Researcher: The target is a transcription regulator QacR C-terminal domain-containing protein from Pelotomaculum: MFLYLEEQTFTEWWEQLDKIFSHCESVTEKLYAYGDFISGIERPLNSAEREFIGKVGTDSEAGKKFVAIVNKSFENIKKFISEGIASGECRNENLFELSFIISCFYSGLSRYSSYMMDKEASKVLYRKATTLLLHGISPRSGT

The starting binder is a nanobody, numbered sequentially along its chain: DVQLQASGGGSVQAGGSLRLSCVASQNILNLILMGWYRQVPGSQRERVALIAYEGPTLAGSVEGRFTISRDNAKNSIYLQMNNLKPEDSAVYYCRALDEESYWGQGTQVTVSS

Backbone model:
Amino acid sequence: MFLYLEEQTFTEWWEQLDKIFSHCESVTEKLYAYGDFISGIERPLNSAEREFIGKVGTDSEAGKKFVAIVNKSFENIKKFISEGIASGECRNENLFELSFIISCFYSGLSRYSSYMMDKEASKVLYRKATTLLLHGISPRSGT
Amino acid sequence: DVQLQASGGGSVQAGGSLRLSCVASQNILNLILMGWYRQVPGSQRERVALIAYEGPTLAGSVEGRFTISRDNAKNSIYLQMNNLKPEDSAVYYCRALDEESYWGQGTQVTVSS
């Protein structure tokens, strides 16, 4: 029952993240919290998902439901990035593109860090990665 | 259950310097971030600086006059405040975040003209 477990897993993760986010004072803090959360998850996001999609295809009913589950997570990221644009913490750029890039940034880290690093090194890497991301998406000095 | 003890406040003349310290009751590498906020009575709390790892600080720096740093061995963060101005007068609060939010008691900084 892959789709049921996958949907339940994402729902539980975002419930935990929303709880942490309720203690955050800014989108800057939410990004650090998000990166820290992703660095600590036990199951890499990508391998079972890719195998599943490879078997059923994106156009099947099962494939469409899987894409909908993943898109819900993307919408949650889009939501807090839009808050950062409104507050002036993030550059006022195309919300979809910015949120897509940020989502891919953490997904890419998650894909490889789980195989290549222990948890403590991974936590440090994700914090450094979030710092680099923030330098790239924050308003420039003098603008 | 993270306890934060801030210190280093005081009174200085404009142009002077102060160094604030904050000691955490646990290993600060277990925290998502730490930082400094300040508040003048009647105003909203303002972010001054955050630090999430050893190395460069992010967001909340004040015109390059302030620098945040961390010493993991001492479970401490520091705010070096240089070229202080009267408008920097406030209560400065140390902050930590894990799954919950923690604040220190605050330390008063007073800058006279």

How does it sit on the target?

Modeller: It has no dependable predicted position. Everything said here about structures and binding comes from computation rather than measurement. Each candidate is built on, and compared with, the best design so far, the incumbent.

Researcher: Assume p.Asn30Asp in CDR1 and p.Glu99Pro in CDR3 are introduced, with no known contacts for either old residue. Is binding predicted to drop?

Modeller: No, it's predicted to rise, and this candidate becomes the incumbent. Asp30 forms a salt bridge with the target's Lys123, while Pro99 rests against its Ile20 and His23. Charge pairing and a rigid, nonpolar ring could both help, but their effects can't be separated.

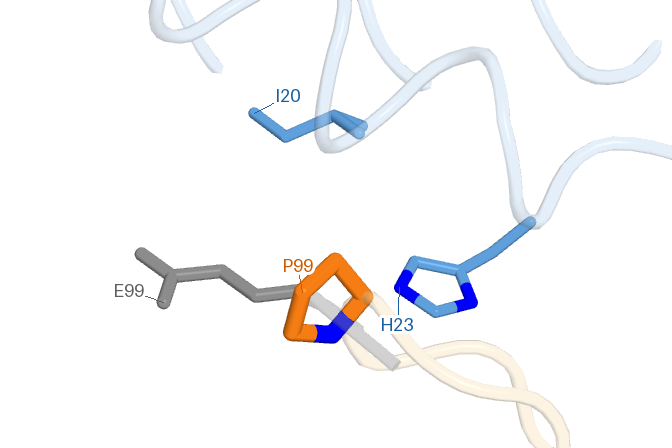
p.Glu99Pro beside target Ile20 and His23, with the old side chain gray, the new one orange and target residues blue. Each close-up shows one of several predicted models, with close polar atoms joined by dashes; the text goes by what most predictions agree on, which may be fewer bonds.

Researcher: Leu31 in CDR1 makes a backbone hydrogen bond to the target's Arg127. Is p.Leu31Phe likely to harm binding?

Modeller: No, it's predicted to be beneficial, and Phe31 is carried forward. The same hydrogen bond remains, so the contacts don't explain the gain. Perhaps the larger hydrophobic side chain steadies the loop.

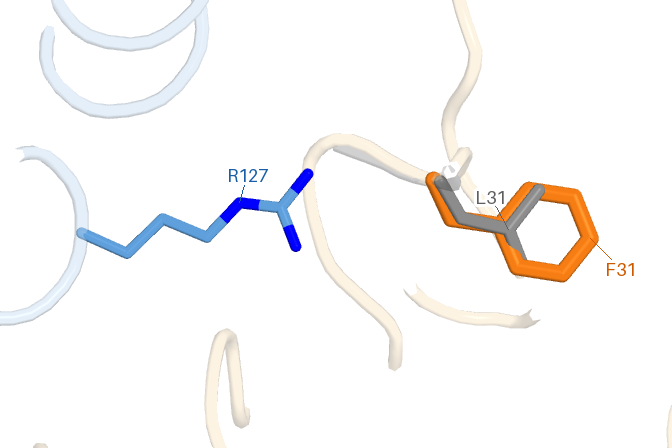
p.Leu31Phe with target Arg127.

Researcher: Glu54 in CDR2 has no consistent contact with the target. Estimate whether p.Glu54Asp improves, impairs or maintains binding.

Modeller: It's predicted to impair binding severely, so Glu54 stays. The candidate no longer settles in a reliable position. The change only shortens an acidic side chain, and no contact accounts for the effect.

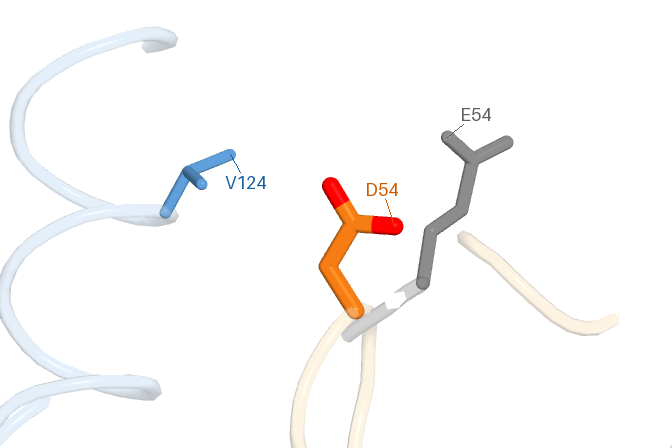
p.Glu54Asp near target Val124.

Researcher: Thr57, also in CDR2, grazes the target's Thr131. How would you describe the impact of p.Thr57Lys on binding?

Modeller: Strongly negative in the prediction, with no trustworthy placement, and the incumbent stands. A long, charged side chain may be awkward in this particular arrangement of CDR2, though so light a contact says little.

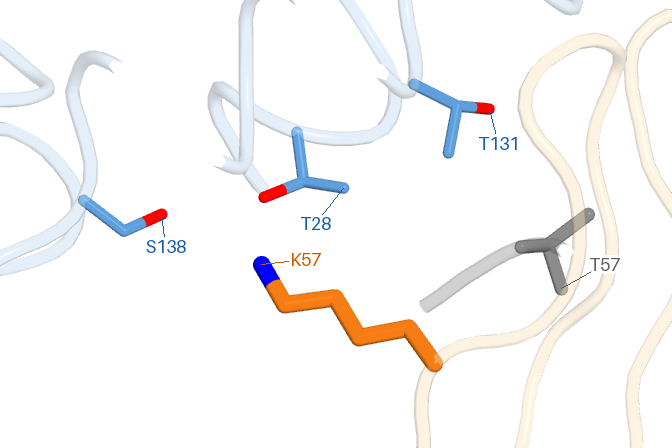
p.Thr57Lys overlaid on the earlier pose, with target Thr28, Thr131 and Ser138.

Researcher: The binder's Tyr53 in CDR2 lies against target Arg127, Lys128 and Thr131, Thr57 brushes Thr131, and Leu97 in CDR3 meets His23 and Glu29. If p.Tyr53Lys, p.Thr57Phe and p.Leu97Asp go in, is the complex more or less stable?

Modeller: Much less stable, as modelled, and none is kept. The binder's position becomes uncertain. Lys53 would face basic residues and Asp97 an acidic one, so repulsion is plausible, but no single change can be blamed.

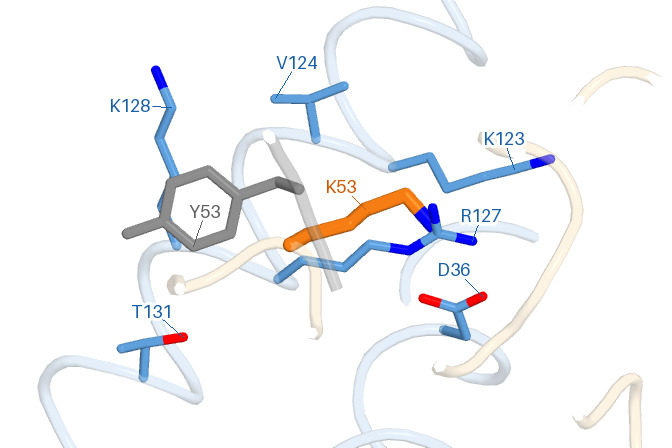
p.Tyr53Lys overlaid on the earlier pose, with target Arg127, Lys128 and Thr131.

Researcher: In CDR3, Arg95 forms a salt bridge with the target's Glu29, Leu97 touches His23 and Glu29, and Glu100 leans on His23. Assume p.Arg95Glu, p.Leu97Ile and p.Glu100Asp are introduced. Is binding predicted to drop?

Modeller: Yes, it's predicted to drop sharply, and the incumbent remains. No clear binding mode survives. Reversing the charge opposite Glu29 is the obvious suspect, although the two subtler changes could also disturb the fit at His23.

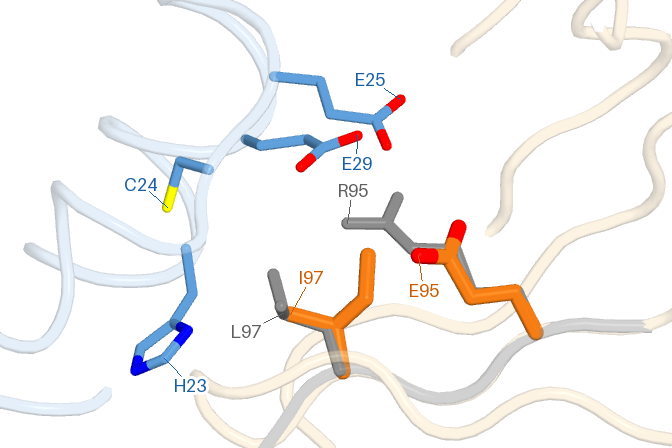
p.Leu97Ile and p.Arg95Glu overlaid on the earlier pose, with target His23, Glu25 and Glu29.

Researcher: In CDR1, Leu29 makes a backbone hydrogen bond to target Arg127, and Ile32 nestles against Tyr32, Ala33 and Asp36. The binder's Arg95 pairs with Glu29. Are p.Leu29Phe, p.Ile32Val and p.Arg95Lys together likely to be harmful?

Modeller: Yes, very harmful by prediction, and all are discarded. The candidate can't be placed with confidence. Each change keeps the chemical class, which suggests that shape matters: valine fills less space, phenylalanine needs more, and lysine lacks arginine's broad hydrogen-bonding group. Which matters most is unresolved.

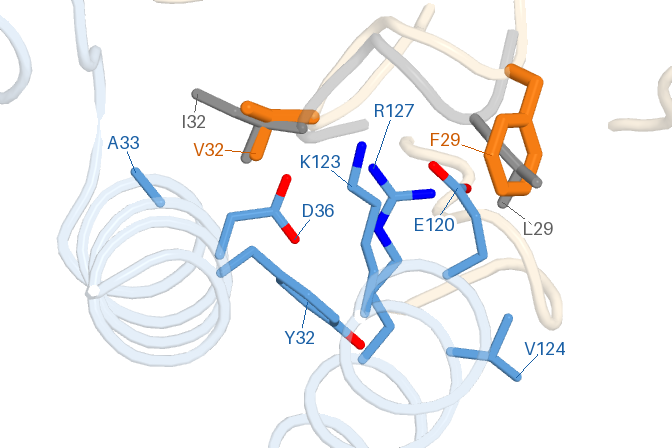
p.Ile32Val and p.Leu29Phe with target Tyr32, Ala33, Asp36 and Arg127.

Researcher: Ser101 in CDR3 only just reaches the target's His23. Estimate whether p.Ser101Ala improves, impairs or maintains binding.

Modeller: It's expected to impair binding greatly, so Ser101 stays. The predicted placement becomes unreliable. That marginal contact hardly explains it, though the hydroxyl might support the loop in this incumbent.

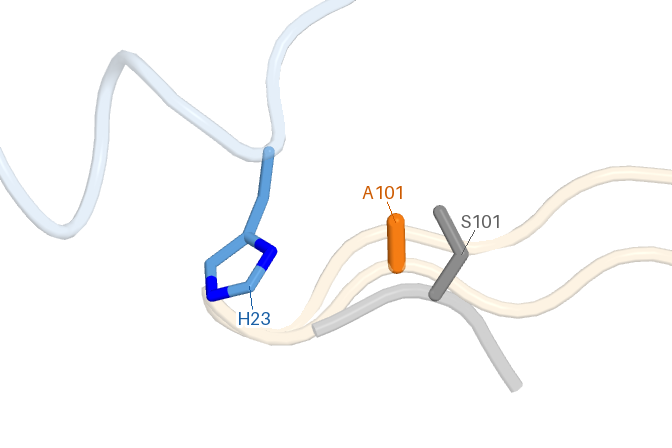
p.Ser101Ala beside target His23.

Researcher: The binder's Tyr53 rests on target Arg127, Lys128 and Thr131, and Leu58 in CDR2 covers Leu134 and His135. What is the impact of p.Tyr53Trp with p.Leu58Trp?

Modeller: Heavily negative, the prediction says, and neither is retained. No well-defined complex emerges. Two large rings may crowd places where the existing side chains already fit, though either alone could be responsible.

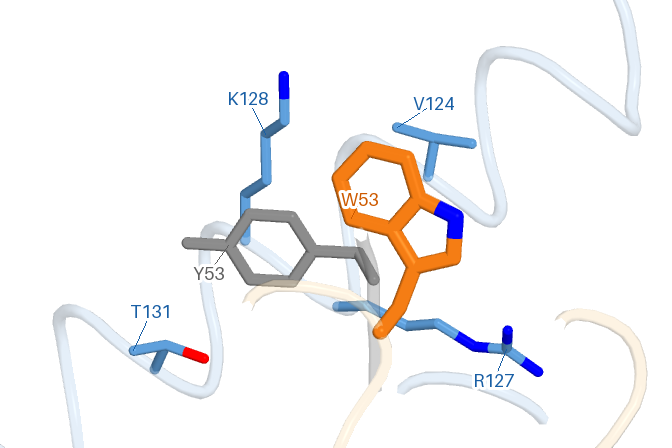
p.Tyr53Trp with target Val124, Arg127, Lys128 and Thr131.

Researcher: Take again Tyr53 on the target's Arg127, Lys128 and Thr131, Thr57 skimming Thr131, and Leu97 on His23 and Glu29. With p.Tyr53Leu, p.Thr57Lys and p.Leu97Gln, is the complex more or less stable?

Modeller: Far less stable in the model, with no settled position, so the incumbent holds. Losing an aromatic face and a hydrophobic contact might hurt. But p.Thr57Lys alone already gives a large predicted loss on this incumbent, so little is learned about the other two.

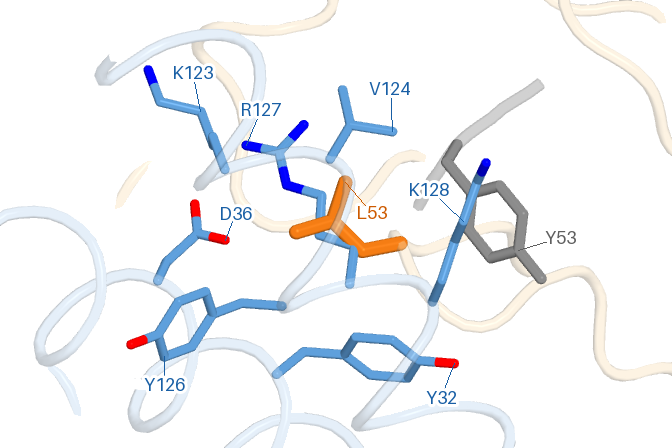
p.Tyr53Leu overlaid on the earlier pose, with target Tyr32, Arg127 and Lys128.

Researcher: Pro99 sits against the target's Ile20 and His23. Assume p.Pro99Ile is introduced. Is binding predicted to drop?

Modeller: Yes, it's predicted to drop steeply, and Pro99 is kept. The binder again lacks a firm placement. Isoleucine is nonpolar too, so proline's compact shape or its restraint on the backbone probably matters more than hydrophobicity.

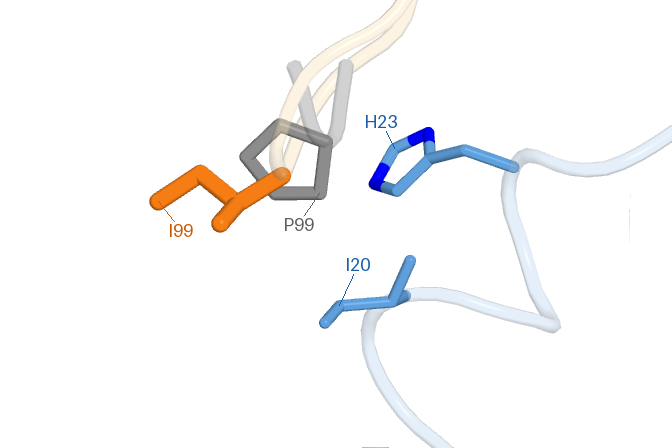
p.Pro99Ile with target Ile20 and His23.

Researcher: In CDR2, Gly55 makes no lasting contact, Pro56 grazes target Thr131, and Leu58 lies on Leu134 and His135. Are p.Gly55Trp, p.Pro56Thr and p.Leu58Tyr together likely to harm binding?

Modeller: No, they're predicted to be beneficial, and all three enter the new incumbent. Trp55 lies against the target's Tyr32, Leu134, His135 and Ser138, while Thr56 and Tyr58 have no persistent contact. The binder's Ala52 gains a backbone hydrogen bond to Tyr32, and framework Tyr37 touches and hydrogen-bonds to Glu25. Pro99 loses His23, and a like-charge approach between binder Arg70 and target Arg127 disappears.

The loop seems to rearrange so that a broad ring takes over the largely nonpolar patch from Leu58. The credit still belongs to the set.

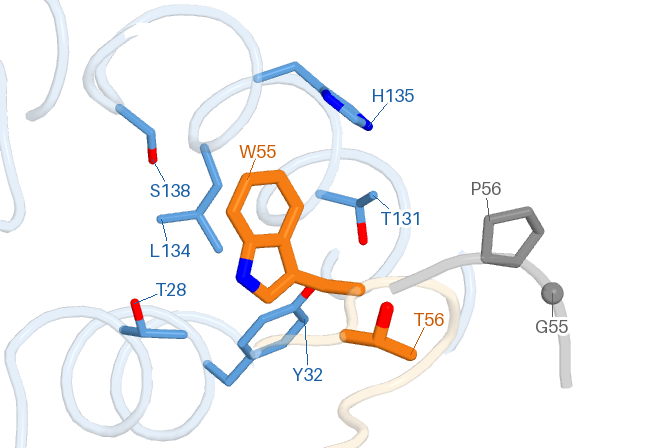
p.Gly55Trp and p.Pro56Thr, with the old binder overlaid on the new pose, near target Tyr32, Leu134, His135 and Ser138.

Researcher: In this incumbent, Ser101 still brushes the target's His23. Estimate whether p.Ser101Ala now improves, impairs or maintains binding.

Modeller: It's predicted to impair binding, though less drastically than before, and is not adopted. Ala101 keeps the light touch on His23. The binder's Tyr37 switches its hydrogen bond from Glu25 to Glu29, Arg95 loses a salt bridge with Glu25, and Ile32 gains contact with Asp36. The cost may be indirect, through a weaker hold on the target's Glu25.

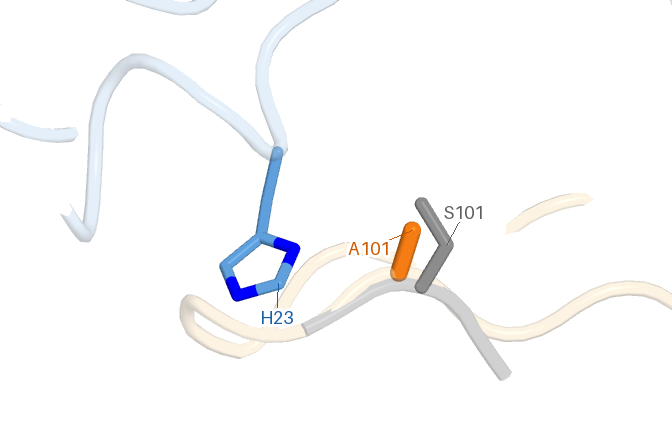
p.Ser101Ala next to target His23.

Researcher: Thr57 now has no regular contact with the target. How would you describe the impact of p.Thr57Lys here?

Modeller: Negligible, by prediction, and the incumbent keeps Thr57. Lys57 makes no regular contact either. The reshaped CDR2 probably holds this position clear of the target, which would explain why the same change costs so much earlier.

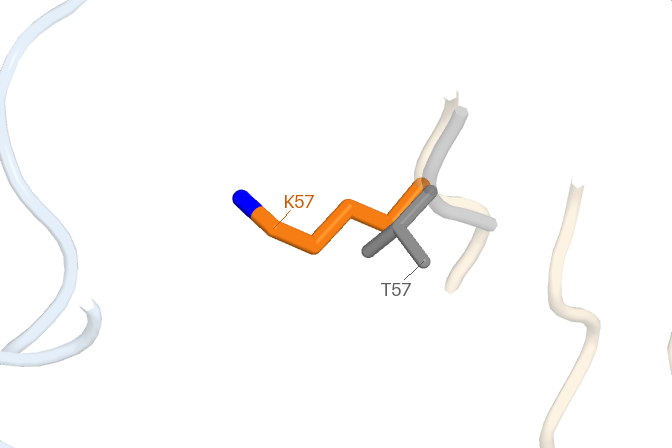
p.Thr57Lys, with no target residue close enough to be drawn.

Researcher: Phe31 hydrogen-bonds through its backbone to the target's Arg127. If p.Phe31Asp goes in, is the complex more or less stable?

Modeller: Much less stable, as computed, so Phe31 stays. The candidate has no credible placement. Aspartate could make the same backbone bond, so the side chain seems to count. The order of phenylalanine, then leucine, then aspartate suggests that hydrophobic bulk supports the loop, even with an arginine nearby.

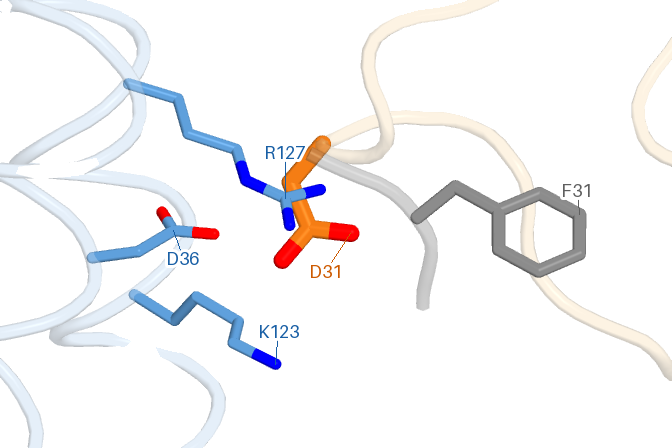
p.Phe31Asp overlaid on the earlier pose, with target Asp36, Lys123 and Arg127.

Researcher: Leu33 in CDR1 presses on the target's Glu29, Glu54 now skims Thr131, and Ser101 grazes His23. Assume p.Leu33Ala, p.Glu54Asp and p.Ser101Ala are introduced. Is binding predicted to drop?

Modeller: No, it's predicted to rise, and this becomes the incumbent. Ala33 only brushes Glu29, while Asp54 and Ala101 keep the faint contacts of their predecessors. Framework Arg47 gains a hydrogen bond to target Ser26, and the binder's Leu50 settles on Thr28 and Glu29. Trimming Leu33 may let these neighbours approach, but no candidate isolates that. The other two changes are each unfavorable alone in earlier designs, so context appears to matter.

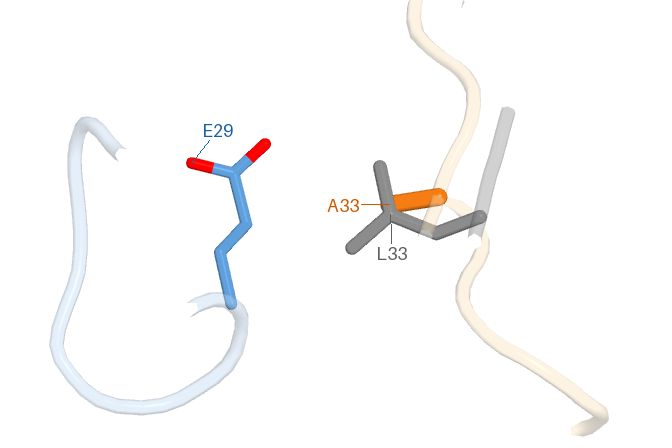
p.Leu33Ala beside target Glu29.

Researcher: Which design is best overall?

Modeller: That last candidate: DVQLQASGGGSVQAGGSLRLSCVASQNILDFIAMGWYRQVPGSQRERVALIAYDWTTYAGSVEGRFTISRDNAKNSIYLQMNNLKPEDSAVYYCRALDPEAYWGQGTQVTVSS

It carries p.Asn30Asp, p.Leu31Phe, p.Leu33Ala, p.Glu54Asp, p.Gly55Trp, p.Pro56Thr, p.Leu58Tyr, p.Glu99Pro and p.Ser101Ala. It's predicted to bind far better than the start, with a confidently modelled, mostly helical target site.

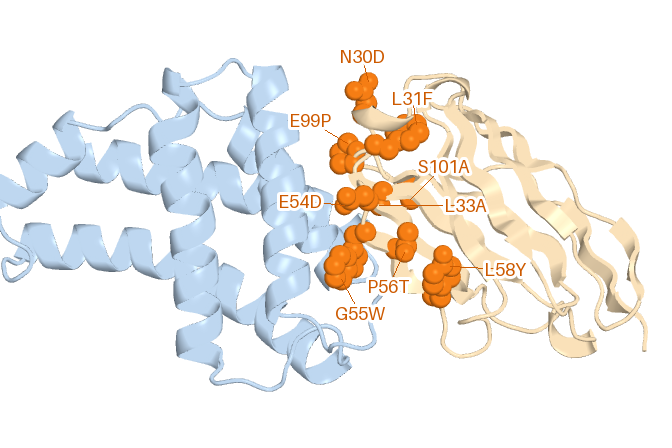
The final complex, with the target pale blue, the binder pale orange and side chains that differ from the start as orange spheres.

Researcher: What does this target want from a binder?

Modeller: The predictions favor a CDR1 whose backbone at positions 29 to 31 hydrogen-bonds to target Arg127, with a large hydrophobic residue at 31 and Ile32 against the target's Tyr32 and Ala33. In CDR2 they favor aromatics: Tyr53 along target Tyr32, Arg127 and Lys128, and Trp55 over Tyr32, Leu134 and His135, with a small Ala52 also meeting Tyr32.

The target's acidic patch suits basic and hydrogen-bonding partners. The binder's Arg47 and Arg95 pair with Glu29, and Tyr37 bonds to Glu25, with Leu50 and a small residue at 33 alongside. CDR3 supplies close packing, with Leu97 and Glu100 on target His23 and a rigid Pro99 on Ile20.

The predictions argue against aspartate at 31 and isoleucine at 99. Less certainly, since those changes come in groups, they discourage replacing Tyr53, Arg95 or Leu97, especially with a charge matching the target's. Positions 54, 57 and 101 make little contact yet can sway the predicted result, so changes there need reassessing in each new design.